# A minibinder against a Kocuria glycosyltransferase

A tryptophan, held in a loop between an arginine and a glutamate, marks the site on this Kocuria glycosyltransferase where a 75-residue minibinder lays two of its helices. All structures and effects on binding described here are computed, not measured, and reflect how a predictive model judges the interface.

Target sequence: MAHWGPVSPRTVYVPNVAEPDSKPRPTKGADEPLVLAGAGRLTAQKDPVFFAETVQAIRDAGFRVAPIWVGGGDEKVEQLFRDYGIKVTGWIAHDQVQEQLKTADVYLHTARWEGFPITVLEAAANHIPVIVRRIRVFDDSGLPLVVDTPQDVAARWNEIVDPETRDHLCGWSQQALWENCRKVQRDRLCEIYGVHVPLLEKKALGAPSTP

Starting binder: SELEEAEEELREMLEFLAENSPQYIELIEEAIEEGDEELARKLIKRFTGFLEDMEEEIPKVLEKIREAREAEEAQ

Co-folded model of the target and the binder:
């Protein structure tokens, strides 16, 4: 094949299997706000208003939050985020996206539609608790926290600040993604994400050797 | 403009549909050929969910376009 992608080639990173020693995250003090991350291009698909309103709903419920968006968009959307006190990284290389996501205490996926939710898989693989906005592509996915509104997130925030609750959200997200990719996962994750590159070698796609 | 923003949203949605649908179809066909009925059902469910999400959202964008055009024509 002389050329990998047509117009906008997608490089799909499928993370290695979650480490078997997923220890509870350290308990944050009362004065330490959780880092809430979103990610991706700031387009209508990601619904930046939903993310910003979630941040505000958490604050309106009396909680502190440290919001960050990993990615960027046009100036109008980035100004909206600045008005809400949301840190925006701007465009960064894919490996730096992973490093930023690793600093998050919770990942919120706000998309209004998805084909293949790469960022959710990346968050799960890095042991990051995941909250997804309900869309039909996630029906029966087994994701442990699916929300309809920004207020739904805020209503659960007092539970989410508990590190054991966050650990359960992390473990369920990863398990749900593995079960959705069952027997095919090790050899076929590349095809689900439409990418055939050396980064997705069988070793990198394999499930961990768990007991 | 609001019209340009709404038109870009529609383009983004159509690009997603065109990019993802063949991938789903190929994966479903492969699962069927392998006799993996459970995987095929899961993929069909995901594809159906994707199509239904797009079907719900497209009319909203078309209404945005219609309203933006009327606003520009009203001066």
């Amino acid at each position: 094949m002389a050329h990998w992608g047509p117009v906008s080639p997608r490089t799909v990173y499928v993370p290695n299997v979650a480490e078997p020693d997923s220890k509870p995250r350290p308990t944050k003090g009362a004065d330490e706000p959780l880092v809430l991350a979103g990610a991706g291009r700031l387009t209508a698909q990601k619904d930046p208003v939903f993310f910003a309103e979630t941040v505000q709903a958490i604050r309106d419920a009396g909680f502190r939050v440290a919001p960050i968006w990993v990615g960027g968009g046009d100036e109008k959307v980035e100004q909206l985020f600045r008005d809400y006190g949301i840190k925006v990284t701007g465009w960064i290389a894919h490996d730096q996206v992973q490093e930023q996501l690793k600093t998050a205490d919770v990942y919120l996926h706000t998309a209004r539609w998805e084909g293949f939710p790469i960022t959710v898989l990346e968050a799960a693989a890095n042991h990051i608790p995941v909250i997804v906005r309900r869309i039909r592509v996630f029906d029966d996915s087994g994701l442990p926290l699916v929300v309809d509104t920004p207020q739904d997130v805020a209503a659960r925030w007092n539970e989410i600040v508990d590190p054991e609750t966050r650990d359960h959200l992390c473990g369920w997200s990863q398990q749900a993604l593995w079960e959705n990719c069952r027997k095919v996962q090790r050899d076929r994750l590349c095809e689900i994400y439409g990418v055939h590159v050396p980064l997705l070698e069988k070793k990198a796609l394999g499930a961990p050797s768990t007991p | 403009s609001e019209l340009e923003e709404a038109e870009e949203e529609l383009r983004e949605m159509l690009e997603f549909l065109a990019e993802n649908s063949p991938q789903y179809i190929e994966l479903i066909e492969e699962a069927i050929e392998e006799g993996d009925e459970e995987l095929a059902r899961k993929l069909i469910k995901r594809f159906t969910g994707f199509l239904e999400d797009m079907e719900e959202e497209i009319p909203k964008v078309l209404e945005k376009i219609r309203e933006a055009r009327e606003a520009e024509e009203a001066q």

That tryptophan is target W113. Every swap is made in the binder, on the running best, which begins as the starting sequence.

## The W113 loop and the R136 patch

Design 1 makes the swap E9→Y in the first helix, and the variant is predicted to bind about as strongly as the running best. The glutamate rests against target A44 and forms a salt bridge with target R112. Tyrosine keeps the A44 contact and trades the bridge for packing and a hydrogen bond with W113. The binder also shifts, so gains and losses may cancel. The swap is not kept.

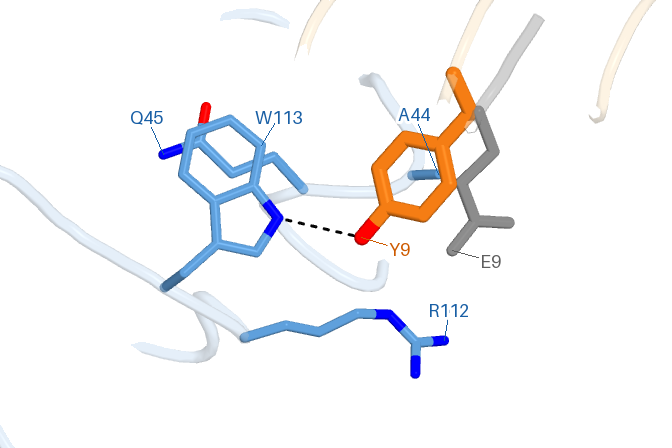
E9→Y beside target A44, R112 and W113, with the old side chain in gray, the new one in orange and target residues in blue. Throughout, dashed lines are the polar contacts of just the one model drawn; the text goes by what most predictions agree on, which may be fewer bonds.

Design 2 carries E52→P and D53→Y in the second helix, and its modelled complex appears far less stable than the running best. Both original acids form salt bridges with target R136, and D53 also hydrogen-bonds to the backbone of R136 and V137. The variant cannot be placed reliably. Proline may disrupt the helix and tyrosine may crowd the patch, but their effects cannot be separated. Both are dropped.

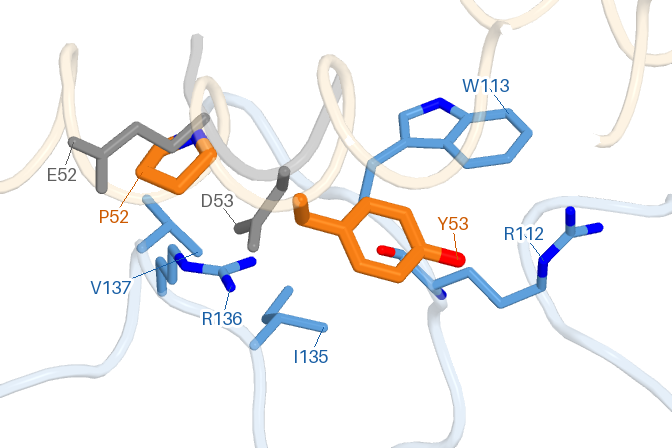
E52→P and D53→Y near target I135, R136 and V137, with the variant overlaid on the earlier pose.

For design 3, with E9→D and M13→A, predicted binding is steady. The shorter aspartate still meets target A44 but loses the bridge to R112, while alanine touches target W113 as methionine did. Neither long side chain seems essential here. The running best is unchanged.

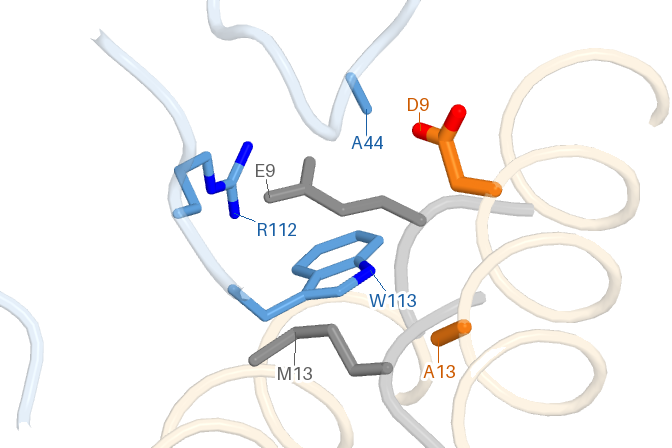
E9→D and M13→A with target A44, R112 and W113.

Design 4 sets G49→V against the running best, and the predicted advantage goes to the running best. Glycine, in the second helix, only grazes target R136 and V137, whereas valine presses against both. The binder shifts, and although its E12 gains contacts with target A44 and Q45, its E52 loses the bridge to R136. The branched side chain may be too bulky for this gap, and it is not kept.

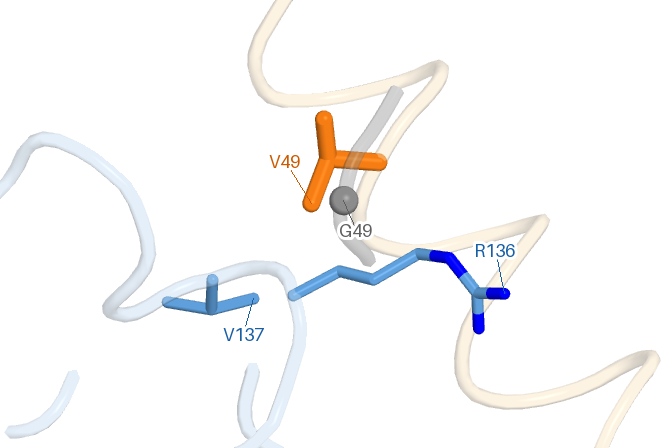
G49→V facing target R136 and V137.

Design 5 combines E9→V with F50→S and is expected to bind about as strongly as the running best. Valine gives up the bridge to target R112 and only brushes A44 and W113. In the second helix, F50 lies against target E114 and G115, while serine instead hydrogen-bonds to the E114 backbone. That bond may offset the lost ring, though the binder also moves. Neither swap is retained.

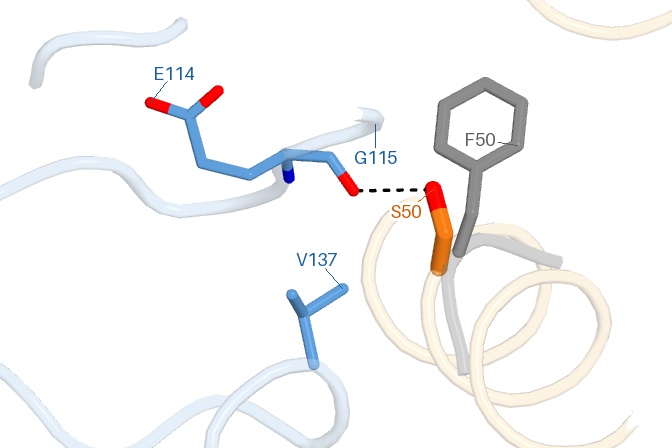
F50→S near target E114, G115 and V137.

## The edges of the site and the V184 surface

Carrying E19→S and L39→I, design 6 forms a modelled complex about as stable as the running best. E19, in the first helix, has no lasting partner, and serine merely skims target V7. In the second helix, isoleucine meets target V184 as leucine does, preserving a nonpolar contact. The running best stands.

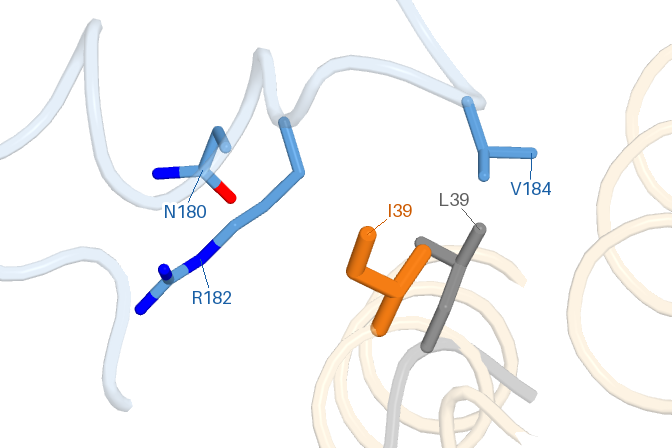
L39→I among target N180, R182 and V184.

For design 7, with M54→Y and E57→L in the second helix, computed binding holds level. Tyrosine takes over methionine's contact with target W113. Leucine lies against target R112 and W113 as glutamate does, but cannot bridge to R112, and binder D53 also loses its bridge to R136. Nonpolar contact may compensate for the missing charge pairs. The swaps are set aside.

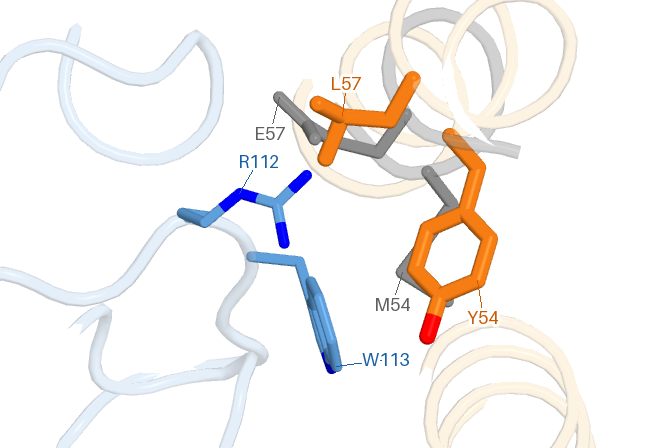
M54→Y and E57→L beside target R112 and W113.

Design 8 pits L27→K and R46→M against the running best, and the prediction is a tie. In the first helix, lysine loses leucine's contacts with target F116 and I192. In the second, methionine stays against target V137 but lacks arginine's hydrogen bonds to N180 and the backbone of D139 and D140. The binder shifts, and the contacts do not explain why these losses cost so little. Neither swap is kept.

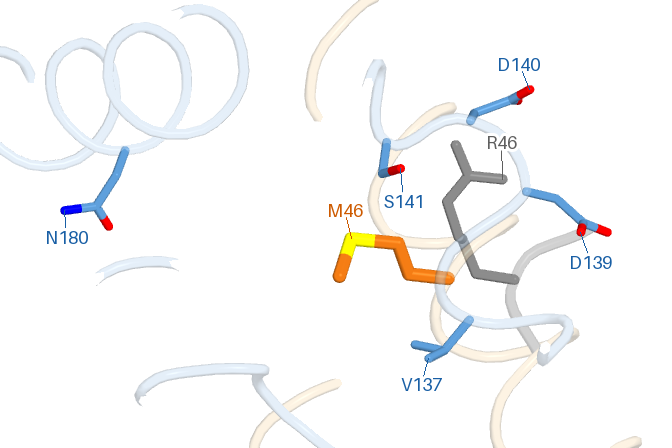
R46→M with target V137, D139, D140, S141 and N180.

Design 9 introduces K42→F and G49→A in the second helix and is predicted to bind more strongly than the running best. Lysine hydrogen-bonds to the backbone of target E179, whereas phenylalanine settles against V184, a natural nonpolar partner. Alanine turns glycine's glancing approach to target R136 and V137 into packing, with less bulk than valine, and generally suits a helix better than glycine. Binder R46 loses its bond to target N180. Either swap or both may supply the gain, and the pair enters the running best.

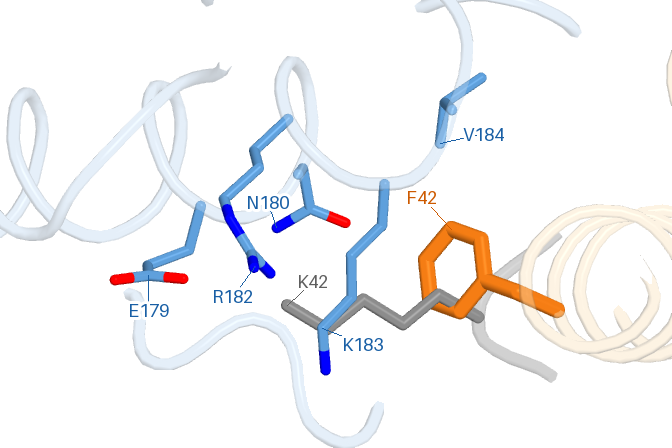
K42→F near target E179, K183 and V184.

Carrying R46→Q, the complex of design 10 appears about as stable in the model as the running best. By now the arginine only brushes target G115, P117, V137 and N180, so probably little is lost when glutamine skims V137 alone. R46 stays.

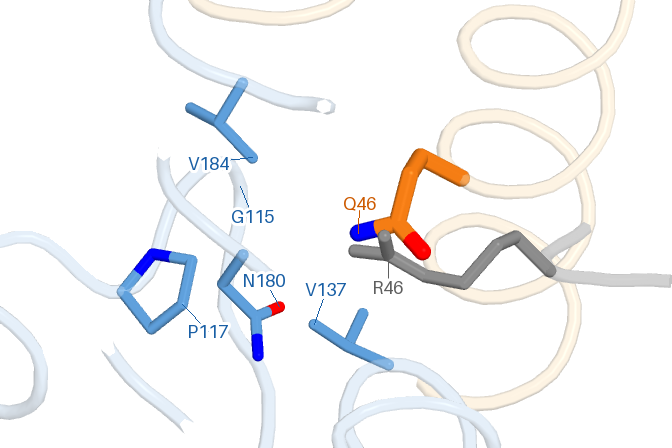
R46→Q among target G115, P117, V137 and N180.

## The A44 end, the V184 surface and the central loop

For design 11, with E9→S and E12→A in the first helix, predicted binding is lower. Serine loses the bridge to target R112 and hardly reaches A44. E12 hydrogen-bonds to target T43 and the backbone of A44 and Q45, and also touches W113, while alanine holds no lasting contact. The binder shifts. Since earlier designs tolerate losing the E9 bridge, position 12 is the likelier cause, though it is not tested alone. Both swaps are dropped.

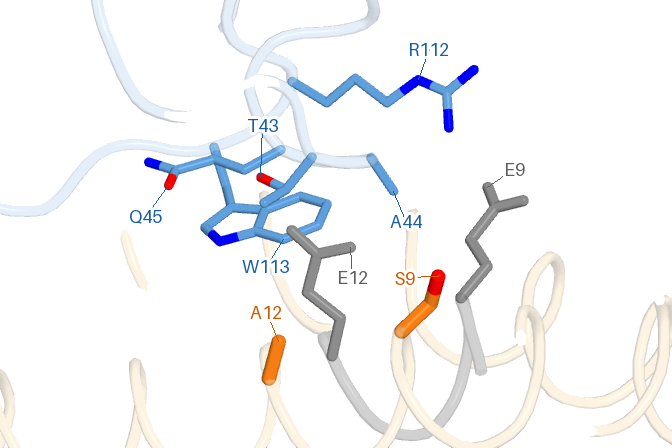
E9→S and E12→A with target T43, A44, Q45 and R112.

Design 12, with Q23→E and F42→W, ties with the running best in predicted binding. In the first helix, glutamate loosens glutamine's contact with target F116. Tryptophan keeps the contact with target V184 and extends to K183. There seems to be room for a larger ring, but the pair brings no net benefit and is not adopted.

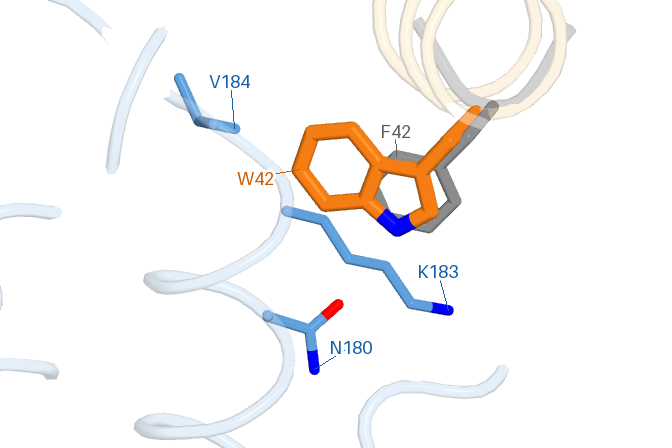
F42→W near target K183 and V184, with the old binder overlaid on the new pose.

Design 13 makes the swaps E12→M and A49→V and is expected to bind far less strongly than the running best. The model finds no dependable placement for it. Methionine cannot reproduce glutamate's hydrogen bonds around target T43, A44 and Q45, and valine adds bulk where alanine already meets target R136 and V137. Valine was unfavorable alone in design 4, so both swaps may contribute. Neither is kept.

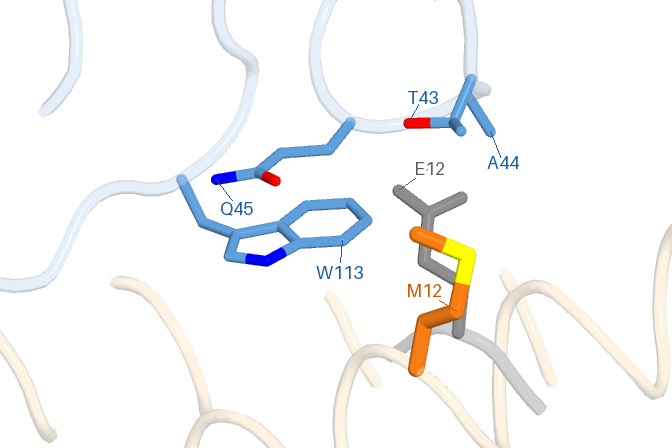
E12→M near target T43, A44, Q45 and W113.

Carrying M13→A alone, design 14 gives a modelled complex that appears more stable than the running best. Both side chains touch target W113, so the contacts do not explain the gain. A small, helix-favoring residue may let the first helix sit more easily against the ring. The same swap gave a tie alongside E9→D in design 3, before F42 and A49 were present, so its benefit may depend on context. A13 joins the running best.

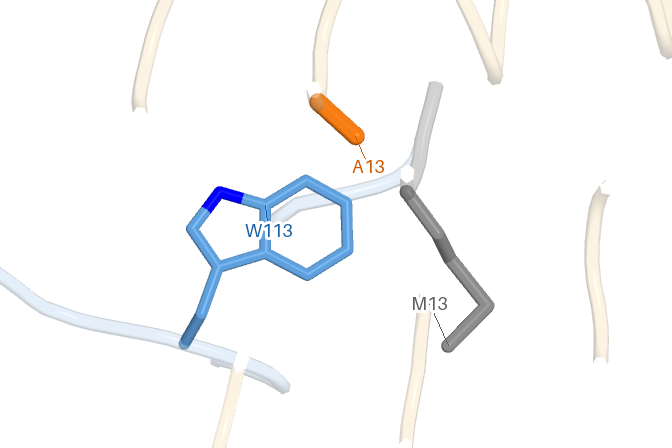
M13→A against target W113.

For design 15, with E9→D and P22→A in the first helix, predicted binding is higher. Aspartate again keeps target A44 and forgoes R112. Binder E12 exchanges its contacts with target T43 and the A44 backbone for a salt bridge to R41, and binder N20 gains contact with target G115. Position 22 has no lasting target contact with either residue, though removing proline may steady the helix. Neither swap is isolated, and both are carried forward.

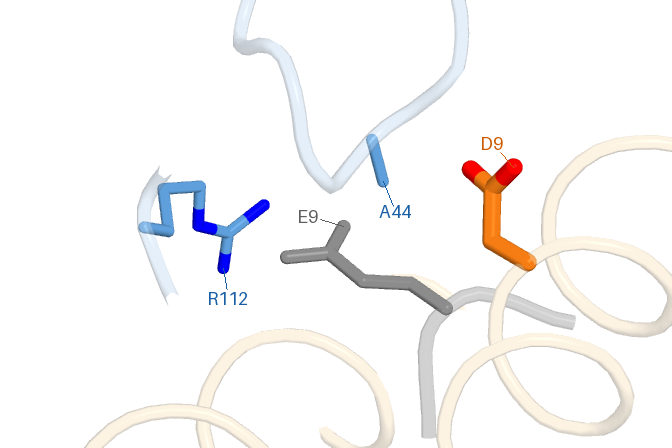
E9→D beside target A44 and R112.

Design 16 compares D53→E with the running best, and the predicted advantage goes to the running best by a wide margin. Glutamate keeps the salt bridge and backbone bond to target R136 and newly touches W113, but loses the bond to the V137 backbone. The binder shifts, and its E34 loses a bridge to target R186. With the charge unchanged, the extra methylene probably spoils a close geometric fit. D53 stays.

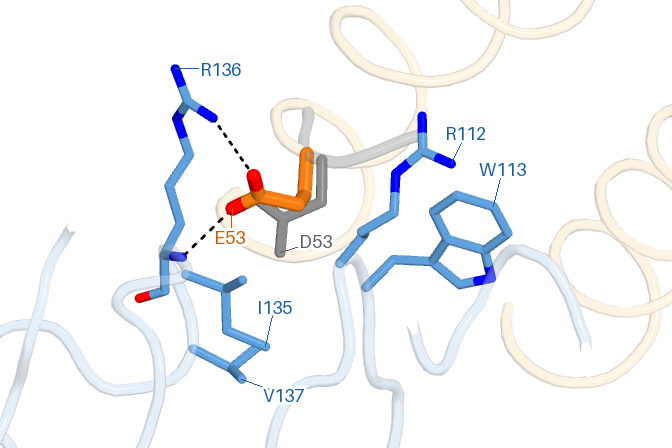
D53→E among target W113, I135, R136 and V137.

## The whole interface

The best overall is design 15, which carries E9→D, M13→A, P22→A, K42→F and G49→A. It is predicted to bind far better than the starting design, and its interface is modelled with confidence.

Final binder: SELEEAEEDLREALEFLAENSAQYIELIEEAIEEGDEELARFLIKRFTAFLEDMEEEIPKVLEKIREAREAEEAQ

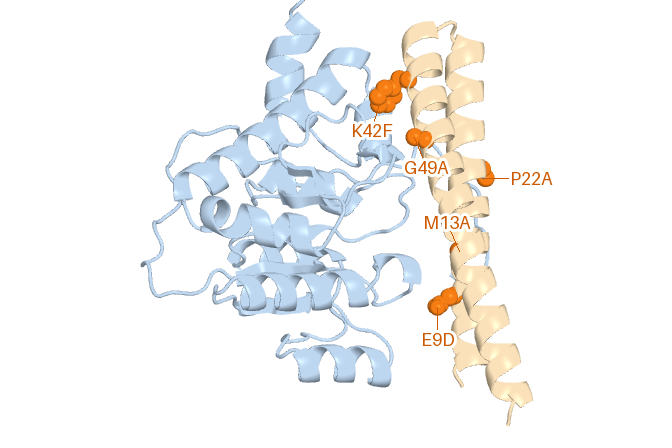
The final complex, with the target in pale blue, the binder in pale orange and side chains that differ from the start as orange spheres.

At target R136, the predictions favor an acidic cluster of binder E52, D53 and E56. Aspartate at 53 has the clearest support, as it reaches the backbone of both R136 and V137. Beside it, the favored design has alanine at 49, and an aromatic ring at 42 covers target V184 and L189.

Along the target loop from W113 to F116, the predictions favor a small alanine at binder position 13. Binder F16, Y24, F50 and M54 supply much of the surrounding packing, although F16 and Y24 are never varied. Glutamate is favored at 12, within reach of the target's polar groups from R41 to Q45. Positions 9 and 46 accept varied side chains, and single alternatives at 27, 39, 50, 54 and 57 are tolerated within paired swaps.

The predictions argue against lengthening D53 and against valine at 49. On the weaker evidence of paired swaps, they also discourage a nonpolar residue at 12, and proline at 52 together with tyrosine at 53.